# Minibinder variants against a DUF1415 domain-containing protein

Target, a DUF1415 domain-containing protein from Pseudomonadota: MSDSAQTVIERTQCWIDNIVIGLNLCPFAGSAFKNGSIEYHVSGKHENDIEQHLQQLAERFKQLDSTDSIETSLLIFARHYKNFDDYLDMLYLANQRLDDLNYVGIYQIASFHPSYCFDGVDANDVANFTNRSPYPMLHILREHSVEEAIEHYDDIASVPENNIKRLRKIGLQEMQHRIKTLSGETP

Starting binder: MTRDEEREERHRRLLAALPPEIVEQLIAEGYEPDTPAFAAYGFLLLQRANPGGYISAYAEYLELAR

Backbone model:
């Protein structure tokens, strides 16, 4: 049974608040979340193939171009790309669309997936949980906003190590439970 | 500076600072150096190679590009 778009958005907001912000995994997520300047767009039952999904992505770029009050955008795939390899294939095509539309250097795409696995890292390594979201999604960031945030952050180079330390203190089983609960799956 | 000029400057900095192993991988996969596609896929590979946070890898990459 598929989740409604509202349920998908609510679970994503819970993930951002409790995991991304709550564990300080992304040092500038808090302001966009509290300001209500994150756009959430759920790809639903009417978008069924890769070209439709890439068109949705193009529409998100256009929305960001026209609307300064949207700081960042999440395109959430509640019904597709559950397999991580399929998600990666889509991610490559998403980056091709970014280039085709001349947005390289303006927007960038960050990747999140329930089974996210960093290259060369064991799938059971808790370090993967910086990018394990309740649904497959593309996070569209403004490069200018990222640059500004980095310029005002005191020790950005330590963020990956600090994230891994926090995740290791919590542990794999607990992180798996938190993600499963957010996605609405019964343990 | 126009959006196009700003984009070209960021693109130039990213291309100049990609780690050699990522450059070698992109060339082996058939991407042409000095193109926006090379930079975009270079960043994608860099994100995936940095456990602990995608944005931190980008931030560190920008510092090396200075």
């Amino acid at each position: 049974m598929s989740d409604s778009a509202q349920t998908v958005i609510e679970r994503t907001q819970c993930w951002i608040d409790n995991i991304v912000i709550g564990l300080n995994l992304c040092p500038f997520a808090g302001s966009a979340f509290k300001n209500g300047s994150i756009e959430y767009h759920v790809s639903g039952k009417h978008e069924n193939d890769i070209e439709q999904h890439l068109q949705q992505l193009a529409e998100r770029f256009k929305q960001l171009d026209s609307t300064d009050s949207i700081e960042t955008s999440l395109l959430i795939f509640a019904r597709h790309y559950k397999n991580f390899d399929d998600y990666l294939d889509m991610l490559y095509l998403a980056n091709q669309r970014l280039d085709d539309l001349n947005y390289v250097g303006i927007y960038q795409i960050a990747s999140f997936h329930p089974s996210y696995c960093f290259d060369g890292v064991d799938a059971n390594d808790v370090a993967n949980f910086t990018n394990r979201s309740p649904y497959p999604m593309l996070h569209i960031l403004r490069e200018h906003s990222v640059e500004e945030a980095i310029e005002h952050y005191d020790d950005i180079a330590s963020v990956p190590e600090n994230n891994i330390k926090r995740l290791r203190k919590i542990g794999l089983q607990e992180m798996q439970h938190r993600i499963k609960t957010l996605s609405g799956e019964t343990p | 500076m126009t959006r196009d000029e700003e984009r070209e400057e960021r693109h130039r900095r990213l291309l100049a600072a990609l780690p050699p192993e990522i450059v070698e991988q992109l060339i082996a996969e058939g991407y042409e150096p000095d193109t926006p596609a090379f930079a975009a896929y270079g960043f994608l590979l860099l994100q995936r190679a940095n456990p602990g946070g995608y944005i931190s890898a980008y931030a560190e990459y920008l510092e090396l590009a200075r």

All structures and binding effects described here were predicted by computation, and none was measured in a laboratory.

## The loop between helices 3 and 4, and its flanks

The first variant changed binder glycine 53 to serine and serine 56 to leucine. In the loop, Gly53 had grazed target Phe118 and Thr130, while Ser56 in helix 4 had rested on target Pro160. With both swaps, the binder was predicted to hold the target about as firmly, so the starting design remained the parent, the best design so far. Ser53 made only faint contact, and Leu56 lay against target Phe28 and Ile156. Binder Tyr41 and Gln47 each lost a hydrogen bond to the target backbone, which may have offset the new packing.

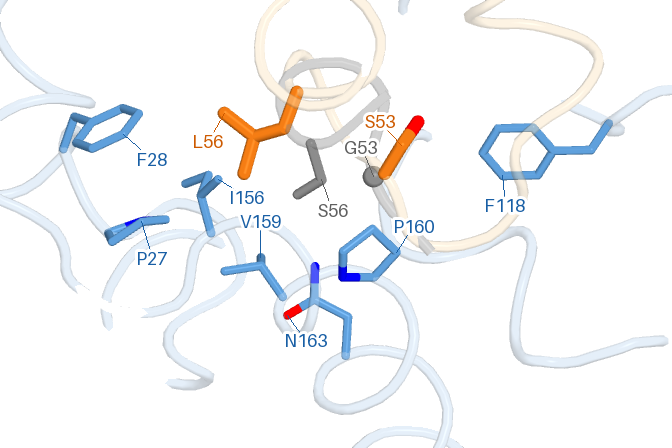
Glycine 53 to serine and serine 56 to leucine, with old side chains in gray, new ones in orange, and target residues including Phe28, Ile156 and Pro160 in blue. Only one of the repeated predictions is pictured each time, with dashes for its possible hydrogen bonds; the description keeps to bonds found in a majority of the models.

Binder tyrosine 54, a loop residue that sat against target Ala110 and Leu141, was changed to phenylalanine. The computed affinity roughly equaled the parent's, and the swap was not kept. Phe54 settled among target Val20, Cys26 and Phe112, while binder Tyr41 lost its hydrogen bonds to the target backbone. The ring seemed to trade one set of nonpolar neighbors for another, with little need for its hydroxyl.

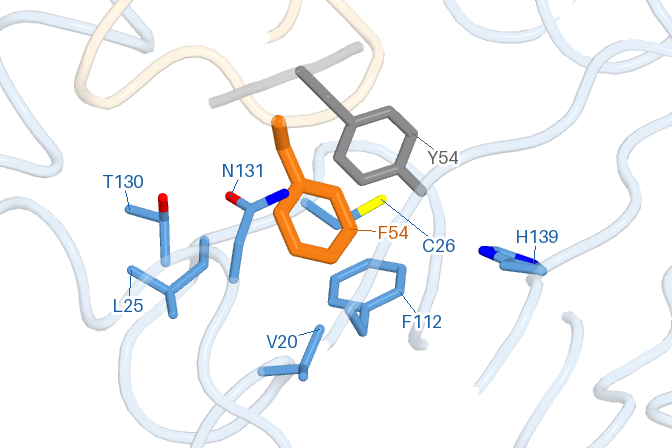
Tyrosine 54 to phenylalanine, beside target Val20, Cys26 and Phe112.

Binder alanine 37 to glutamate, in helix 3, was paired with alanine 59 to leucine, in helix 4. The alanines had only brushed target Asp99 and Ile156, respectively. The pair was predicted to be a wash, and the parent stayed. Leu59 reached target Ile156 and Pro160, but Glu37 found no stable partner. Losses in helix 1, including the salt bridge from binder Arg13 to target Glu147, may have canceled any gain.

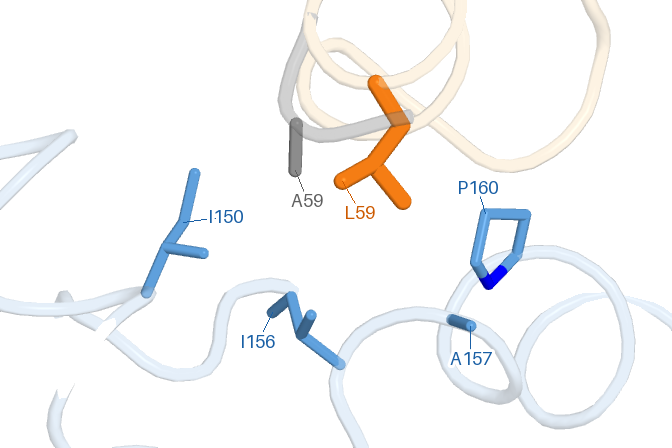
Alanine 59 to leucine, near target Ile150, Ile156 and Pro160.

Binder glycine 52, whose backbone hydrogen-bonded to target Asn163 from the loop, was changed to leucine. In the prediction, this appeared to compromise binding, and glycine was retained. The variant could not be placed reliably on the target, so its contacts were unknown. The loop may need a backbone shape or a close fit that glycine allows and leucine does not.

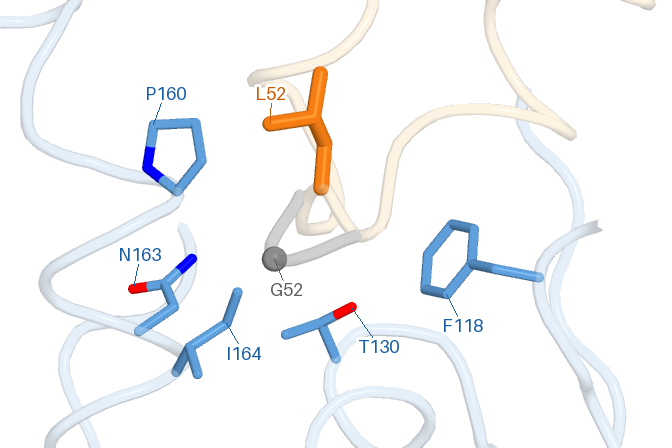
Glycine 52 to leucine, with target Phe118, Pro160 and Asn163.

## Helix 3 and the start of the loop

Binder alanine 37, in light contact with target Asp99, was changed to arginine. The computed verdict was beneficial, and this variant became the parent. Arg37 lay along target Gln96 and Asp99 and formed salt bridges with Asp99 and Asp100, while binder Tyr41 let go of Gln96. The gain plausibly came from a long polar side chain engaging a target helix that alanine could hardly reach. The positive charge suited this acidic patch, though the swap did not separate charge from reach.

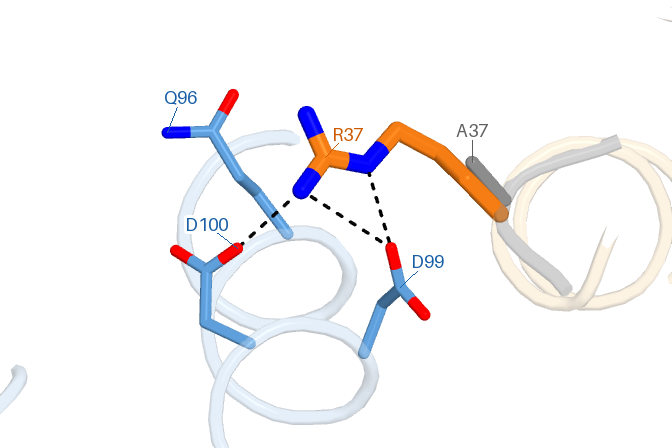
Alanine 37 to arginine, facing target Gln96, Asp99 and Asp100.

Two swaps in binder helix 3 came together, tyrosine 41 to leucine and phenylalanine 43 to histidine. Tyr41 had leaned on target Tyr92 and Asn95, and Phe43 on target Gln108. With these swaps, the modeled binder held the target more firmly, and both were carried forward. Leu41 kept the contact with Tyr92, His43 kept the one with Gln108, and binder Arg37 gained a hydrogen bond to target Gln96. The smaller leucine may have given Arg37 room, and a polar ring may have suited the glutamine, but neither swap was tested alone.

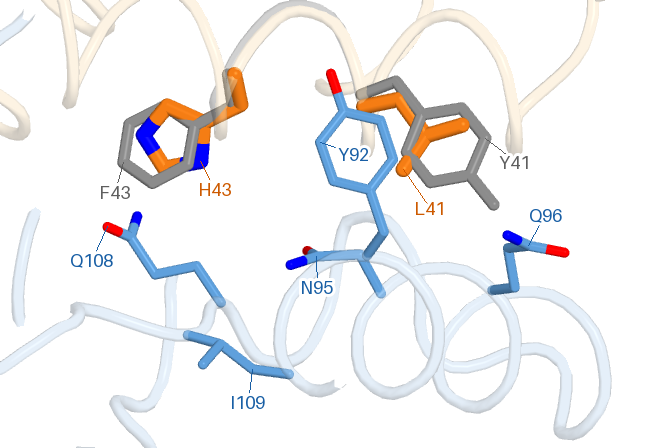
Tyrosine 41 to leucine and phenylalanine 43 to histidine, with target Tyr92, Asn95, Gln96 and Gln108.

In the loop, binder asparagine 50 had skimmed target Phe118 and Pro160 and was changed to glutamine. The predicted affinity was about level with the parent's, so asparagine stayed. Gln50 still only grazed Phe118, suggesting that a longer amide found little to grip. New contacts from binder helix 4 to target Glu143 and Ile150 brought no evident benefit.

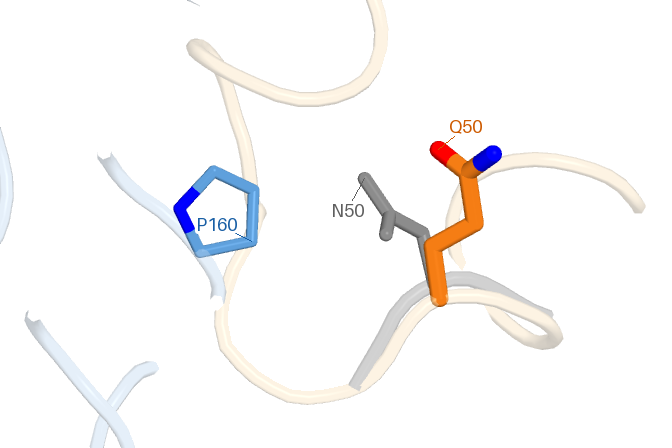
Asparagine 50 to glutamine, near target Pro160.

## Around target Val104 and the Tyr92 helix

Binder histidine 11, in helix 1 and just within reach of target Val104, was changed to isoleucine. The swap was predicted to be an improvement and passed into the parent. Ile11 packed against Val104, with no other contact changes noted. A branched hydrocarbon side chain probably matched the nonpolar valine better than the polar histidine ring had.

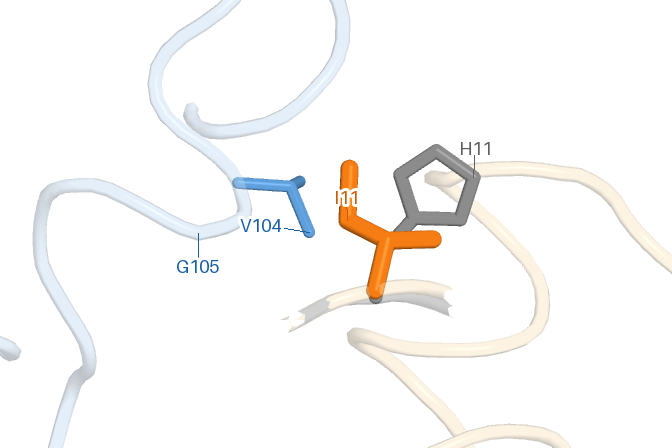
Histidine 11 to isoleucine, beside target Val104 and Gly105.

Binder tyrosine 31, in the loop before helix 3, had made glancing contact with target Tyr92 and Gln96 and was changed to histidine. The swap appeared neutral in the calculation and was set aside. His31 hydrogen-bonded to Tyr92, but binder Arg37 lost its hydrogen bond to Gln96. One polar contact may simply have replaced another.

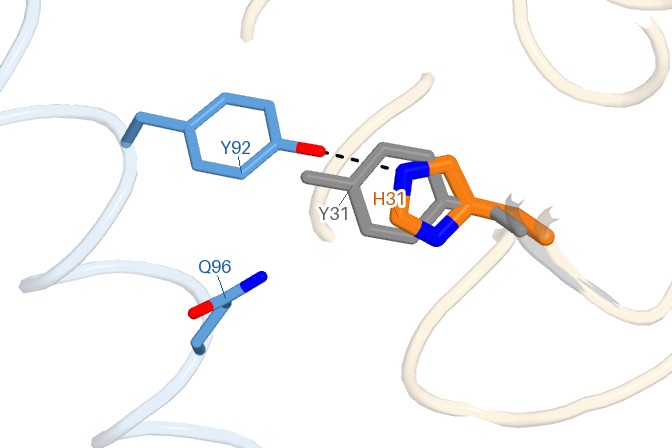
Tyrosine 31 to histidine, with target Tyr92 and Gln96.

The next variant returned binder histidine 43 to phenylalanine and changed asparagine 50 to glutamate. His43 had rested on target Gln108, and Asn50 had brushed target Phe118. The modeled effect was inconsequential, leaving the parent unchanged. Both new residues kept those same contacts, while binder Tyr54 gained a hydrogen bond to Gln108 and left target Phe112. Position 43 seemed to accept either ring. This hinted that Leu41 mattered more in the earlier pair, although the accompanying Glu50 prevented a clean comparison.

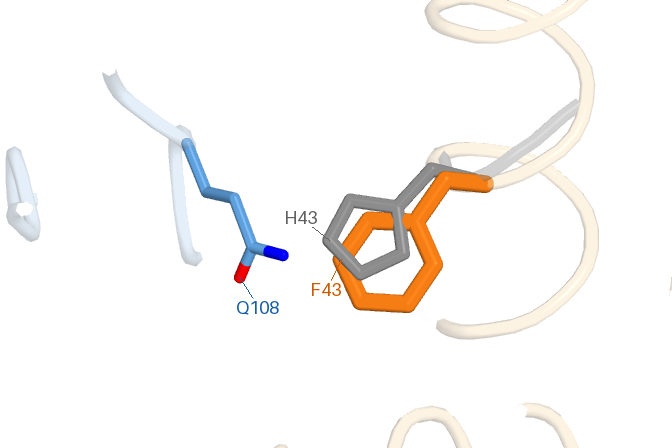
Histidine 43 to phenylalanine, against target Gln108.

Binder arginine 37 was changed to glutamate. The arginine had hydrogen-bonded to target Gln96 and paired with the charges of target Asp99 and Asp100. With glutamate, the binder was predicted to hold the target about as firmly, and Arg37 stayed. Glu37 kept the hydrogen bond and still lay against Asp99, despite their like charges. Reach and contact therefore seemed to matter more than the salt bridges. Glutamate had found no steady partner here in the earlier variant that still carried Tyr41, so its fit may have depended on its neighbors.

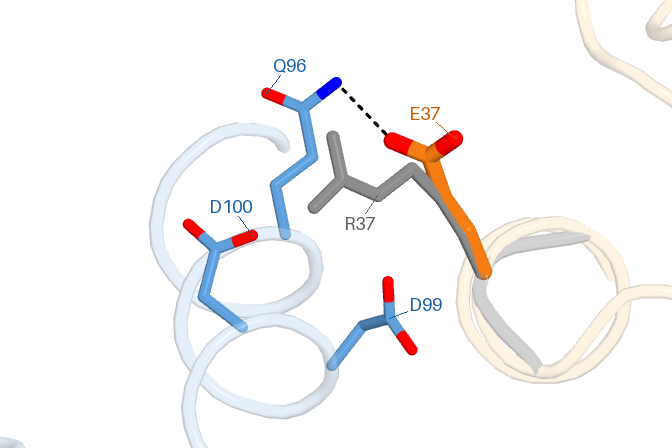
Arginine 37 to glutamate, facing target Gln96, Asp99 and Asp100.

Binder alanine 39 to valine was combined with tyrosine 54 to phenylalanine. Ala39 in helix 3 had scarcely reached target Val104, and Tyr54 in this parent had sat on target Ala110 and Phe112. The expected affinity roughly matched the parent's, and neither swap was adopted. Val39 met Val104, and Phe54 again lay among target Val20, Cys26 and Phe112. Binder Ala40 moved its contact from Val104 to target Asn95, so packing was probably redistributed more than increased.

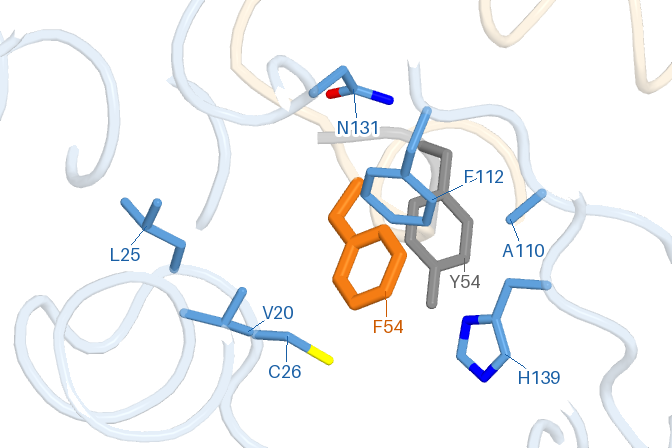
Tyrosine 54 to phenylalanine, with target Val20, Cys26, Ala110 and Phe112.

## From helix 3 to the binder's tail

At the binder's C terminus, arginine 66 had lightly touched target Ile150 and Glu151 and was changed to glutamate. By the prediction this was likely a wash, and the parent stood. Glu66 made no lasting contact, while binder Tyr58 picked up Ile150. The tail was probably too loosely engaged for its charge to matter.

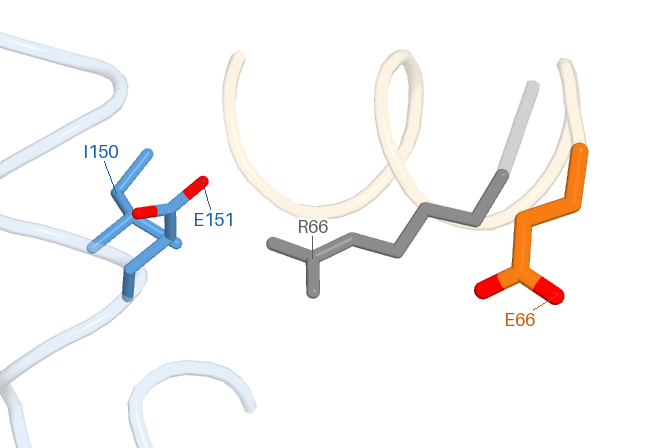
Arginine 66 to glutamate, near target Ile150 and Glu151.

Another variant changed binder proline 36 to isoleucine and glycine 53 to leucine. Pro36 in helix 3 had pressed on target Val104, and Gly53 had skirted target Phe118, Thr130 and Asn131. In the model, the pair appeared to compromise binding severely, and it was dropped. Ile36 still met Val104, but the binder shifted on the target and Leu53 had no stable partner. Binder Arg37 lost target Gln96, and binder Arg7 lost target Gly105. Leucine may have been too bulky for a loop position that had tolerated serine, or removing proline may have disturbed helix 3. The variant could not distinguish these causes.

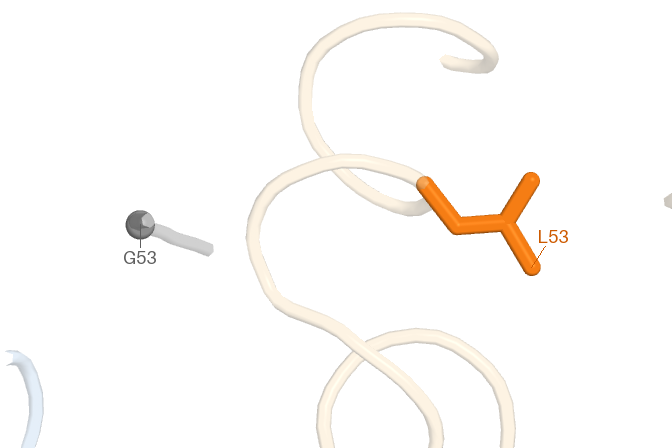
Glycine 53 to leucine, with the old binder laid onto the new pose and no target residue near enough to draw.

Binder serine 56, which sat against target Pro160 from helix 4, was changed to tyrosine. The computed change was inconsequential, and serine was retained. Tyr56 lay instead across target Cys26, Pro27 and Phe28. Like leucine at this position, it seemed to exchange one contact patch for another without a net gain.

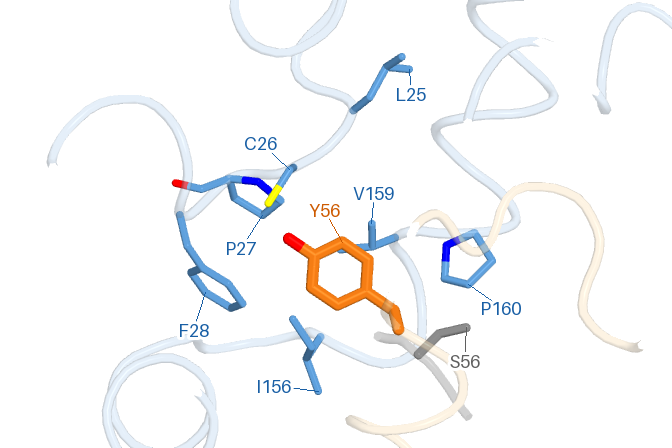
Serine 56 to tyrosine, with target Cys26, Pro27, Phe28 and Pro160.

## The whole interface

The best design overall carried histidine 11 to isoleucine, alanine 37 to arginine, tyrosine 41 to leucine and phenylalanine 43 to histidine. It was predicted to bind far better than the starting design, and its interface was modeled with confidence.

Best design: MTRDEEREERIRRLLAALPPEIVEQLIAEGYEPDTPRFAALGHLLLQRANPGGYISAYAEYLELAR

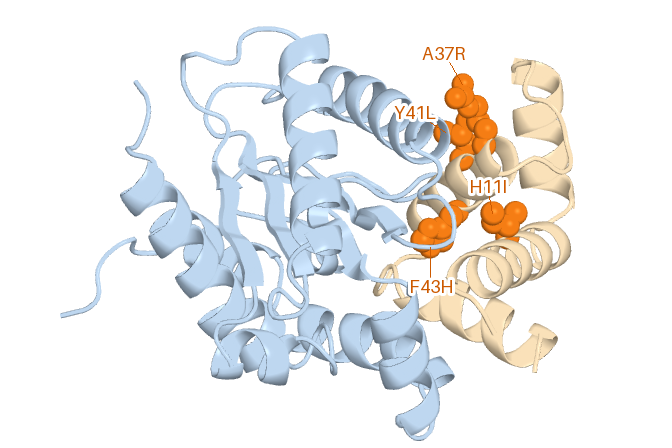
The whole final complex, with the target in pale blue, the binder in pale orange and the side chains that differ from the start as orange spheres.

Several binder positions carried the modeled interface but were never varied. In helix 1, Arg3 and Arg10 formed salt bridges with target Asp65 and Glu147, respectively. In helix 3, Leu44 covered target Leu91 and Tyr92, Gln47 bonded to the backbone of target Ile109, and Arg48 engaged target Cys117 and Asp119. In helix 4, Ile55 met target Phe28, and Tyr58 met target Glu143 and Val146.

On that base, the predictions favored a branched nonpolar residue at binder position 11, against target Val104. At position 37 they favored a long polar side chain reaching target Gln96 and Asp99, with glutamate doing about as well as arginine in the later parent. They also favored Leu41 against target Tyr92 together with a ring at position 43 against target Gln108. Either tyrosine or phenylalanine served at position 54, and the variants that added bulk at 39, 50, 56 or 59, or reversed the charge at 66, brought no predicted gain. The predictions argued for keeping binder Gly52 and a small residue at 53, and for avoiding leucine at 52 and the combination of Ile36 with Leu53.